# Shaping a minibinder against an NlpC/P60 domain

A tryptophan on a helix is the landmark of this binding site, offering a broad aromatic face among small serines and threonines. It belongs to our target, an NlpC/P60 domain-containing protein from Streptosporangiaceae.

The target sequence: MALMAEASATMKPTKSALQQAKAKRAIEVARNQLGDPYVWGATGPGAFDCSGLVQFAWRKAGVALPRTTWSMLSAVKKKVSLSHLEPGDLIFTDSGGHVGMYLGHDKVIAAPHTGAVVRIDSLSGYWSSSFVAAVRPGV

The starting minibinder, 66 residues long: QYSLTKKQKKILKIAAKEYKKILKEVKKESGGKLSEDEIDEIAFKKMEKWAKDNGYSEEEQEYFLR

In silico complex, binder last:
């Protein structure tokens, strides 16, 4: 069948498609943590600090990230500008001491600080005005 | 979202600089013999010790290990 032949030809995903599939999985995992408490030093399940949340999500997508925001900045080689964010990109603020994950559509998921829960913020506001760097895991 | 104090901003700048230094030293000392996970674990423990040795409170130490 023509559809089956075309599906066979498209079964060889590009590097970009593979990365996007991993990013979609990481986003799925992170969204499942909405409402979990921020606990400093926590890496999940059930509680996270900022780097712990994104590490947990990307590990479930098959991508190992180091433990801290500064190690992530060093280890993930694909750097991304604010204007070229794609879903799954990690956004760093606070001199590189805070991290969230871009969801697309002006949304950022993060474990924000002690006393808060995993939540979705607008990219507009704090995340864009305090932007330090972004990186793309899974490349 | 809570605004950072002037002191917290200063601590974060110190932390970023010191962690970069520690990570570079651990990578160099490993001579390529340690995994990235092992390097990260060693760097994490060194940073924790550095912050304690420099007299930062437990609350302040959160800003050195993010």
């Amino acid at each position: 069948m023509a559809l089956m032949a075309e599906a066979s030809a498209t079964m060889k995903p590009t590097k970009s498609a593979l990365q996007q599939a991993k990013a979609k999985r990481a986003i799925e995992v992170a969204r499942n943590q909405l409402g979990d408490p921020y606990v400093w030093g926590a890496t999940g399940p059930g509680a996270f600090d900022c780097s712990g949340l994104v590490q947990f999500a990307w590990r479930k997508a098959g991508v190992a990230l180091p433990r801290t925001t500064w190690s992530m900045l060093s280890a993930v080689k694909k750097k991304v500008s604010l204007s070229h964010l794609e879903p799954g990109d990690l956004i760093f603020t606070d001199s590189g001491g805070h991290v969230g994950m871009y969801l697309g559509h002006d949304k950022v998921i993060a474990a924000p600080h002690t006393g808060a829960v995993v939540r979705i913020d607008s990219l507009s506001g704090y995340w864009s005005s305090s932007f330090v760097a972004a990186v793309r895991p899974g490349v | 979202q809570y605004s950072l104090t002037k002191k917290q901003k200063k601590i974060l700048k110190i932390a970023a600089k010191e962690y970069k230094k520690i990570l570079k030293e651990v990578k160099k000392e490993s001579g390529g013999k340690l995994s990235e996970d092992e390097i990260d674990e060693i760097a994490f423990k060194k940073m924790e010790k550095w912050a304690k040795d420099n007299g930062y409170s437990e609350e302040e130490q959160e800003y050195f290990l993010r």

Every structure and binding effect here is inferred by computation, not measured.

In the starting model, the binder's first helix lays Ala15, Ala16 and Tyr19 against that tryptophan, Trp70. Its second helix meets target Pro66, Arg67 and Thr68, and its third reaches target Trp40. Each step mutates the baseline, meaning the best design so far.

## 1. R66M

Does the R66M variant retain less affinity than the starting design? Yes, far less is predicted. The binder's terminal Arg66 rests against target Trp70 and Gly97 and hydrogen-bonds to His98 and the Gly97 backbone. With methionine, no reliable binding arrangement emerges, plausibly because it lacks arginine's charged, hydrogen-bonding tip. Arginine stays.

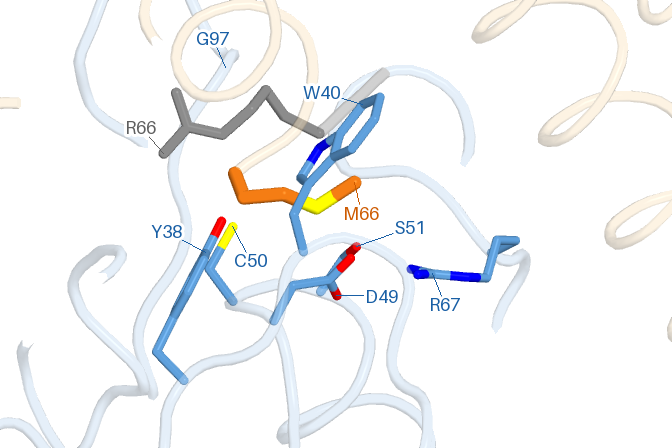
R66M near target Cys50, Ser51 and Gly97, with the old side chain gray, the new one orange and target residues blue. Here and below, any dashes link polar atoms that lie close in one sampled model; the text counts only contacts that most of the models share.

## 2. F64L

Would F64L bind more weakly than the baseline, or more strongly? Much more weakly, the prediction says. Phe64, on the binder's third helix, only grazes target Trp70, yet the leucine variant cannot be placed with confidence. So light a contact does not explain the loss.

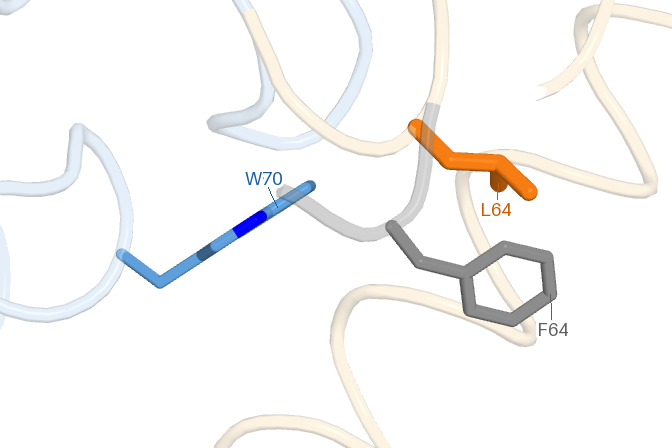
F64L beside target Trp70.

## 3. K13L

Does K13L improve the fit at the interface? No, modelled binding worsens sharply. Lys13, on the binder's first helix, lies just within reach of target Ser95, and leucine leaves the complex uncertain. A greasy side chain may suit this polar edge poorly, though the contacts offer little evidence.

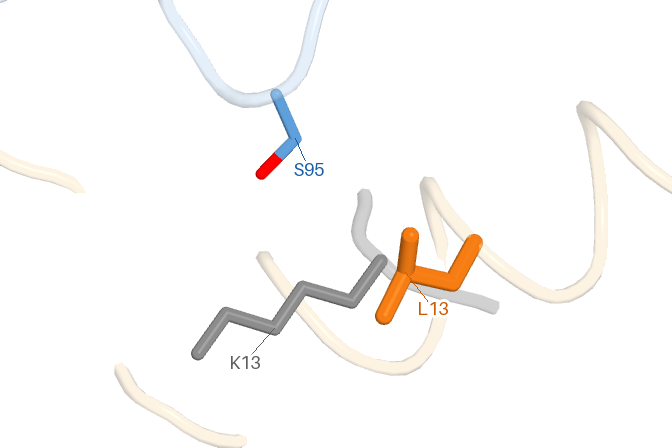
K13L beside target Ser95.

## 4. L23M

Is binding enhanced by L23M? No, it is predicted to be greatly diminished. Leu23, also on the binder's first helix, brushes target Ser71 and Ser74, while the methionine variant finds no convincing placement. These faint contacts leave the result unexplained, and the starting design remains the baseline.

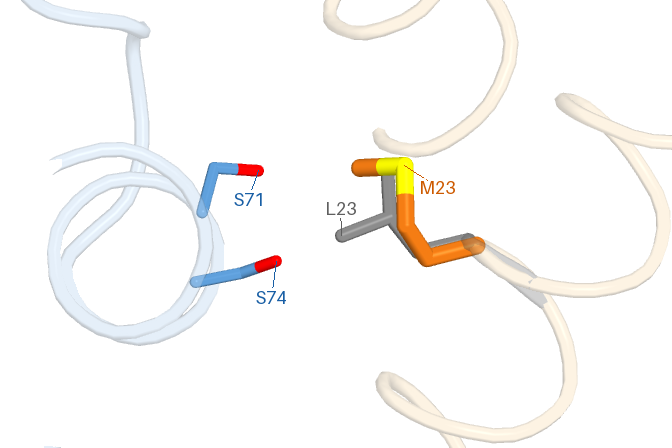
L23M overlaid on the baseline pose, near target Ser71 and Ser74.

## 5. D40N

Is D40N a favorable change for binding? Yes, it is computed to be favorable, and it becomes the baseline. Asp40, on the binder's second helix, sits against target Pro66 and Arg67 and hydrogen-bonds to Ser71 and the Arg67 backbone. Asparagine keeps only the Pro66 contact.

Elsewhere, binder Tyr2 gains contact with target His98, binder Tyr19 loses its hydrogen bond to target Ser71, and binder Phe44 leaves target Arg67. A neutral amide may be cheaper to bury than a carboxylate of similar shape, which could outweigh the lost contacts.

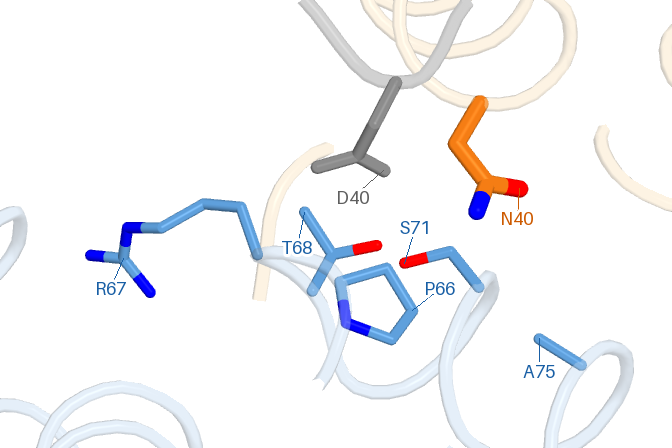
D40N among target Pro66, Arg67 and Ser71.

## 6. Y2I+K13T

Is Y2I+K13T predicted to strengthen or weaken binding? To weaken it severely. Tyr2, in the binder's opening loop, hydrogen-bonds to target His98 and Asp121 and nestles among His98, Pro112, His113, Tyr126 and Trp127. Binder Lys13 merely skims target Ser95. The variant has no dependable bound structure. Losing tyrosine's ring and hydroxyl is a tempting explanation, but step 3 shows that position 13 is sensitive too.

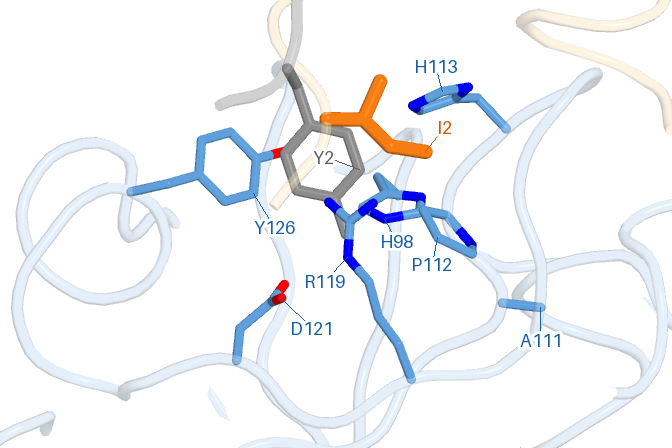
Y2I overlaid on the baseline pose, near target His98, Pro112, Asp121 and Tyr126.

## 7. Q1A

Does Q1A retain less affinity than the baseline? No, its predicted affinity is about the same. The binder's first residue, Gln1, hardly engages target Arg119 and Tyr126, and alanine settles against target His113 instead. The glutamine side chain seems to contribute little, but with no clear gain the mutation is not kept.

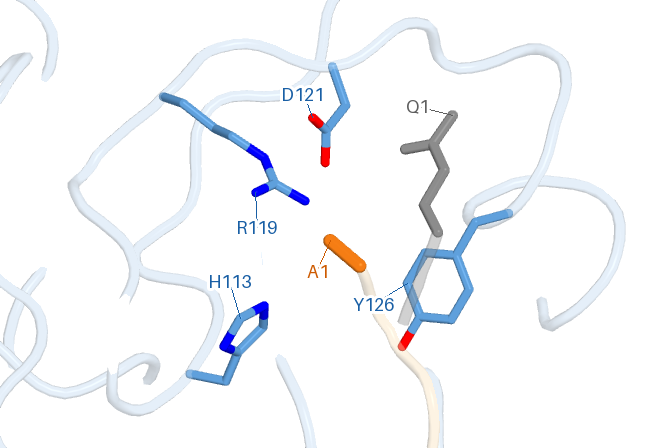
Q1A near target His113, Arg119 and Tyr126.

## 8. E62Q

Would E62Q make binding weaker or stronger? Probably neither, as the predictions are roughly equal. Glu62, on the binder's third helix, hydrogen-bonds to target Tyr38 and leans on Trp40. Glutamine preserves the packing without the bond, suggesting that the charge and that bond are dispensable. The baseline keeps glutamate.

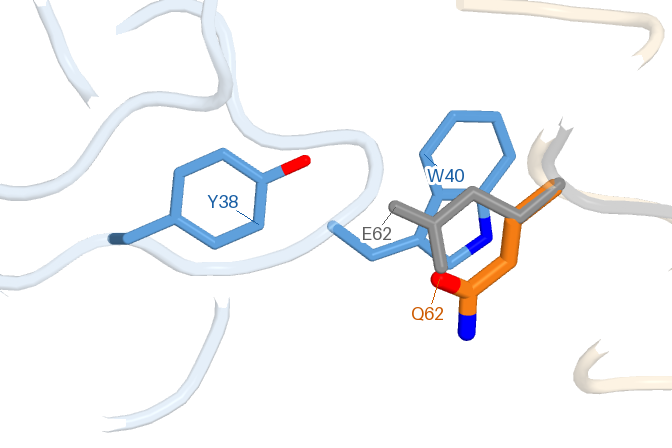
E62Q beside target Tyr38 and Trp40.

## 9. Y19W+R66K

Does Y19W+R66K improve complementarity with the target? No, predicted binding is far worse. In the baseline, binder Tyr19 lies against target Trp70 and Ser71, while binder Arg66 contacts target Ser51, Thr69, Gly97 and His98. The variant's position is unresolved. Tryptophan may be too bulky, or lysine may lack arginine's reach and hydrogen-bonding geometry; the pair cannot tell us which.

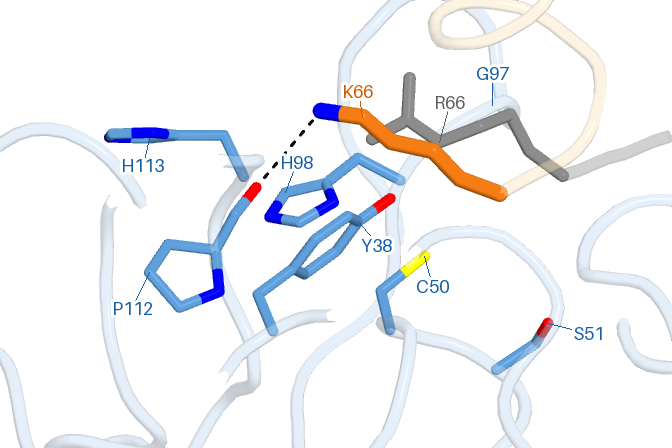
R66K near target Ser51, Gly97 and His98.

## 10. N40S

Does N40S enhance binding? No, computed binding falls steeply. Binder Asn40 rests on target Pro66, and with serine the model no longer settles on a trustworthy complex. Serine is also neutral and polar, so avoiding a charge is apparently not enough. It may be too short to fill this spot.

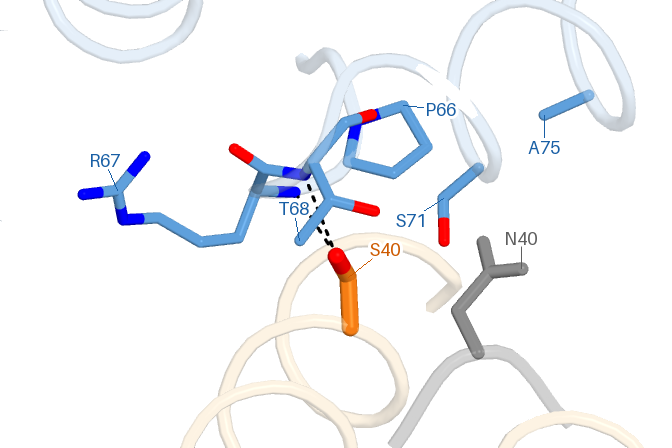
N40S among target Pro66, Arg67 and Ser71.

## 11. N40Q

Could N40Q be a favorable change? No, it is predicted to be unfavorable, though less so than serine. Glutamine keeps asparagine's contact with target Pro66, adds packing against Ser71 and hydrogen-bonds to Ser74. Extra contacts need not mean a better design: the longer, more flexible side chain may cost more to hold in place. Asparagine stays.

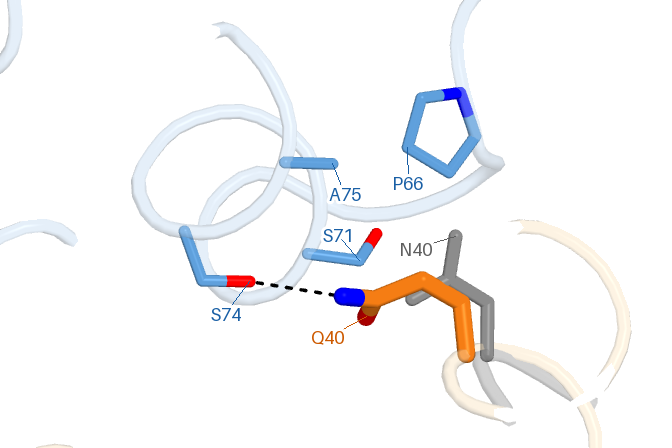
N40Q near target Pro66, Ser71 and Ser74.

## 12. E36R

Should we expect E36R to strengthen or weaken binding? It is predicted to weaken it greatly. Glu36, on the binder's second helix, makes glancing contact with target Ala75 and Lys77, and arginine leaves no credible docking. Putting a positive charge near that lysine could turn attraction into repulsion.

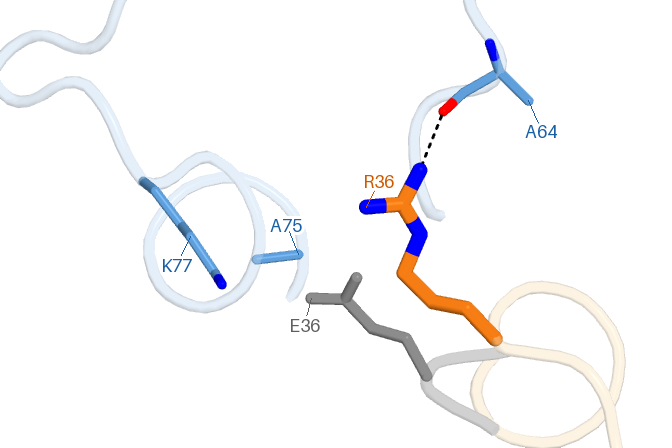
E36R near target Ala75 and Lys77.

## 13. L65T

Does L65T hold less affinity than the baseline? No, it is predicted to hold more, and it is carried forward alongside D40N. Leu65, on the binder's third helix, now only skirts target Trp40, Thr68 and Trp70. Threonine hydrogen-bonds to Trp40, so a specific polar contact may serve better than loose hydrophobic bulk.

Other contacts shift too. Binder Phe44 regains target Arg67. Binder Arg66 gains packing with target Cys50 and a backbone hydrogen bond to Thr69, while giving up its Gly97 packing and its bonds to Ser51 and His98.

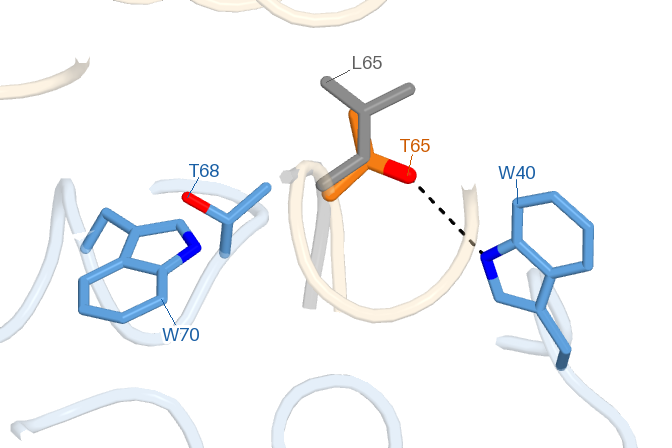
L65T among target Trp40, Thr68 and Trp70.

## 14. F44W

Is binding enhanced by F44W? No, it is heavily diminished in the prediction. Phe44, on the binder's second helix, covers target Arg67 and Thr68, whereas the tryptophan variant cannot be positioned reliably. A space that suits a phenyl ring may not accept the larger indole.

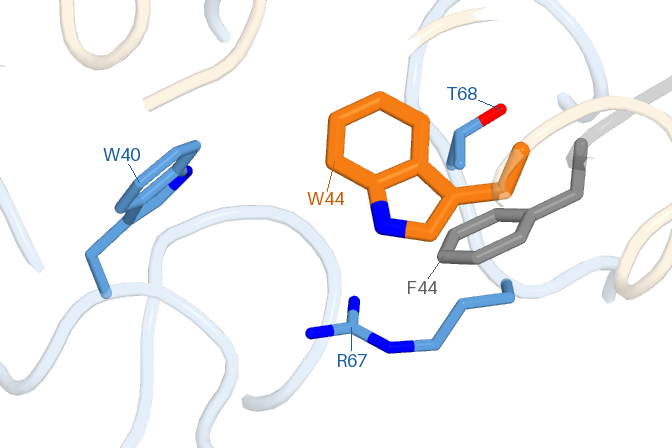
F44W near target Trp40, Arg67 and Thr68.

## 15. N40R+F64M

Does N40R+F64M give a better-matched interface? No, modelled binding becomes much worse. Binder Asn40 touches target Pro66, and the backbone of binder Phe64 hydrogen-bonds to target Trp70. After mutation, no well-defined complex remains. Both positions have already resisted single substitutions, so either change could be responsible.

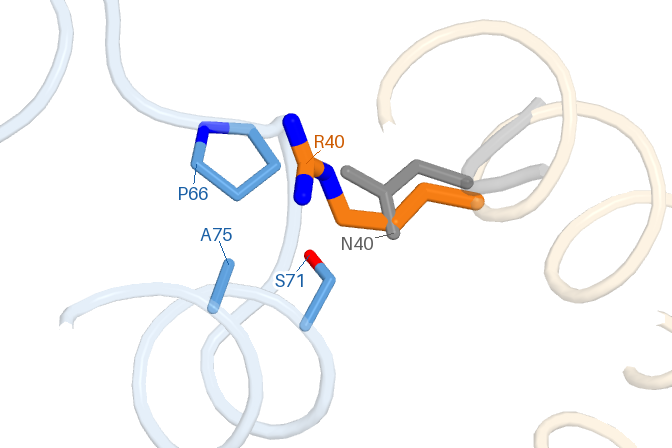
N40R overlaid on the baseline pose, near target Pro66, Ser71 and Ala75.

## 16. F64R+R66L

Would F64R+R66L count as favorable? No, the computed effect is strongly unfavorable. In the baseline, binder Phe64 has its backbone bond to target Trp70, while binder Arg66 forms a salt bridge with target Asp94 and contacts Cys50, Thr69 and Gly97. The variant's binding mode is uncertain. Leucine cannot form that bridge, and an arginine at 64 apparently offers no rescue, though losing the phenyl ring may matter as well.

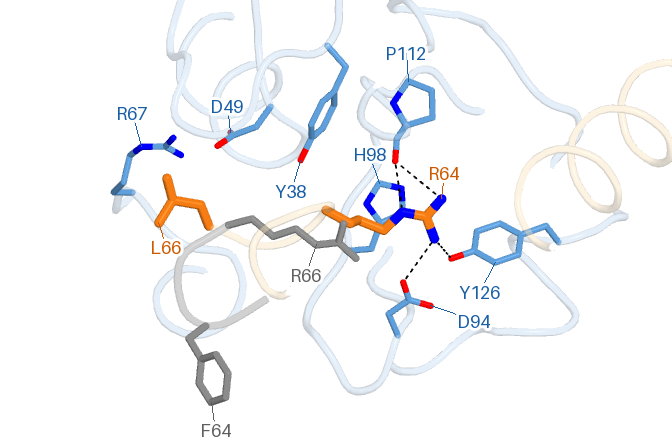
F64R+R66L near target Tyr38, Arg67, Asp94 and His98.

## 17. L12Q

Is L12Q predicted to strengthen binding or weaken it? To weaken it by a wide margin. Leu12, on the binder's first helix, presses against target Asp94, and glutamine yields no secure placement. Although its neighbor is charged, leucine may provide shape or helix packing that a polar amide cannot.

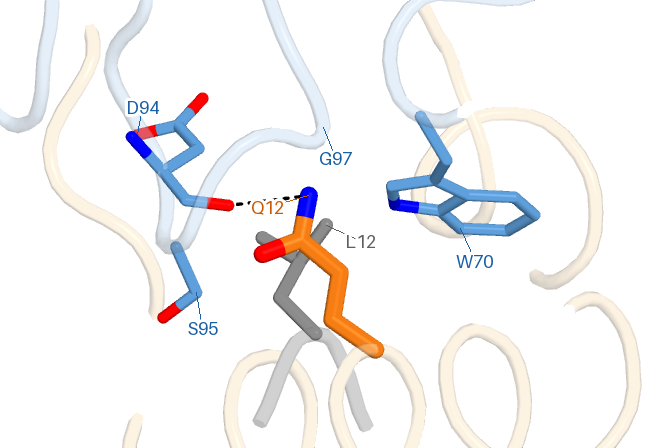
L12Q near target Trp70, Asp94 and Ser95.

## 18. Q1N+Y19A

Does Q1N+Y19A retain less affinity than the baseline? No, it is predicted to hold more, and both mutations are kept. Where binder Gln1 rests against target His113, Asn1 hydrogen-bonds to that histidine through its own backbone and also bonds to target Arg119.

Shrinking binder Tyr19 to alanine preserves contact with target Trp70 but releases Ser71, which gains a hydrogen bond with binder Asn40. Removing the ring may make room for that bond, though neither mutation is tested alone.

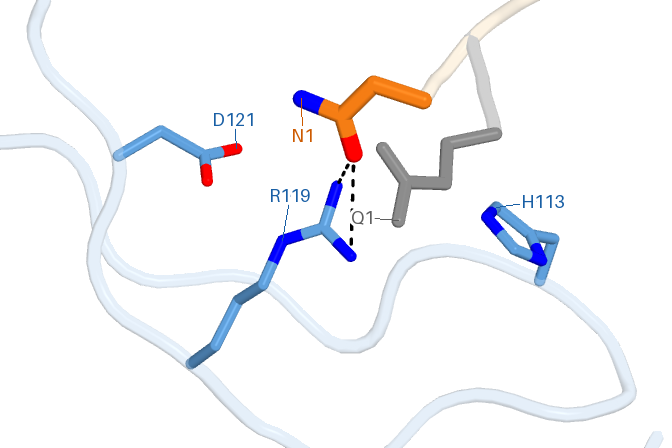
Q1N near target His113, Arg119 and Asp121.

## What this target wants

The best design carries Q1N+Y19A+D40N+L65T. Its interface is modelled with confidence, and it is predicted to bind far better than the start.

Its sequence: NYSLTKKQKKILKIAAKEAKKILKEVKKESGGKLSEDEINEIAFKKMEKWAKDNGYSEEEQEYFTR

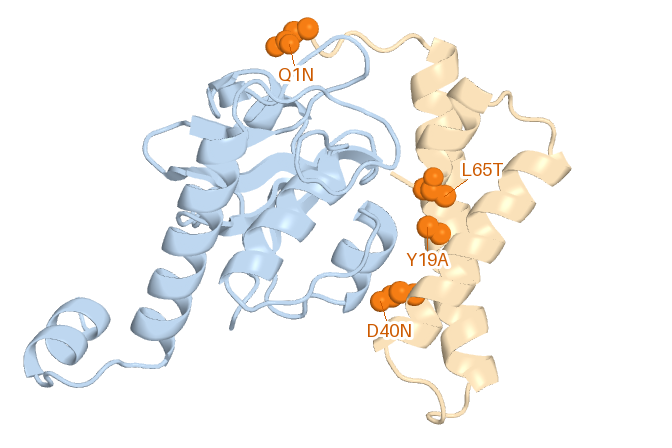
The final complex, with the target pale blue, the binder pale orange and the mutated side chains as orange spheres.

The predictions favor a binder that meets target Trp70 with small side chains, Ala15, Ala16 and Ala19, and with backbone hydrogen bonds from its Tyr63 and Phe64. Nearby, they favor a compact, neutral amide at binder position 40, facing target Pro66 and Ser71, and a small hydrogen-bonding threonine at 65, facing target Trp40. Binder Leu12 and Phe44 supply nonpolar packing.

Both ends of the binder take part: Tyr2 offers a ring and hydroxyl to the pocket around target His98, and Arg66 reaches target Cys50, Thr69 and Gly97. Binder positions 1 and 62 show some tolerance, with asparagine at 1 adding polar contacts.

The predictions argue against replacing the binder's Arg66 or Phe64, enlarging Phe44, making Leu12 polar, reversing the charge of Glu36, or lengthening or shortening Asn40. They also favor keeping its Lys13 and Leu23, since even a residue that scarcely meets the target can be costly to change.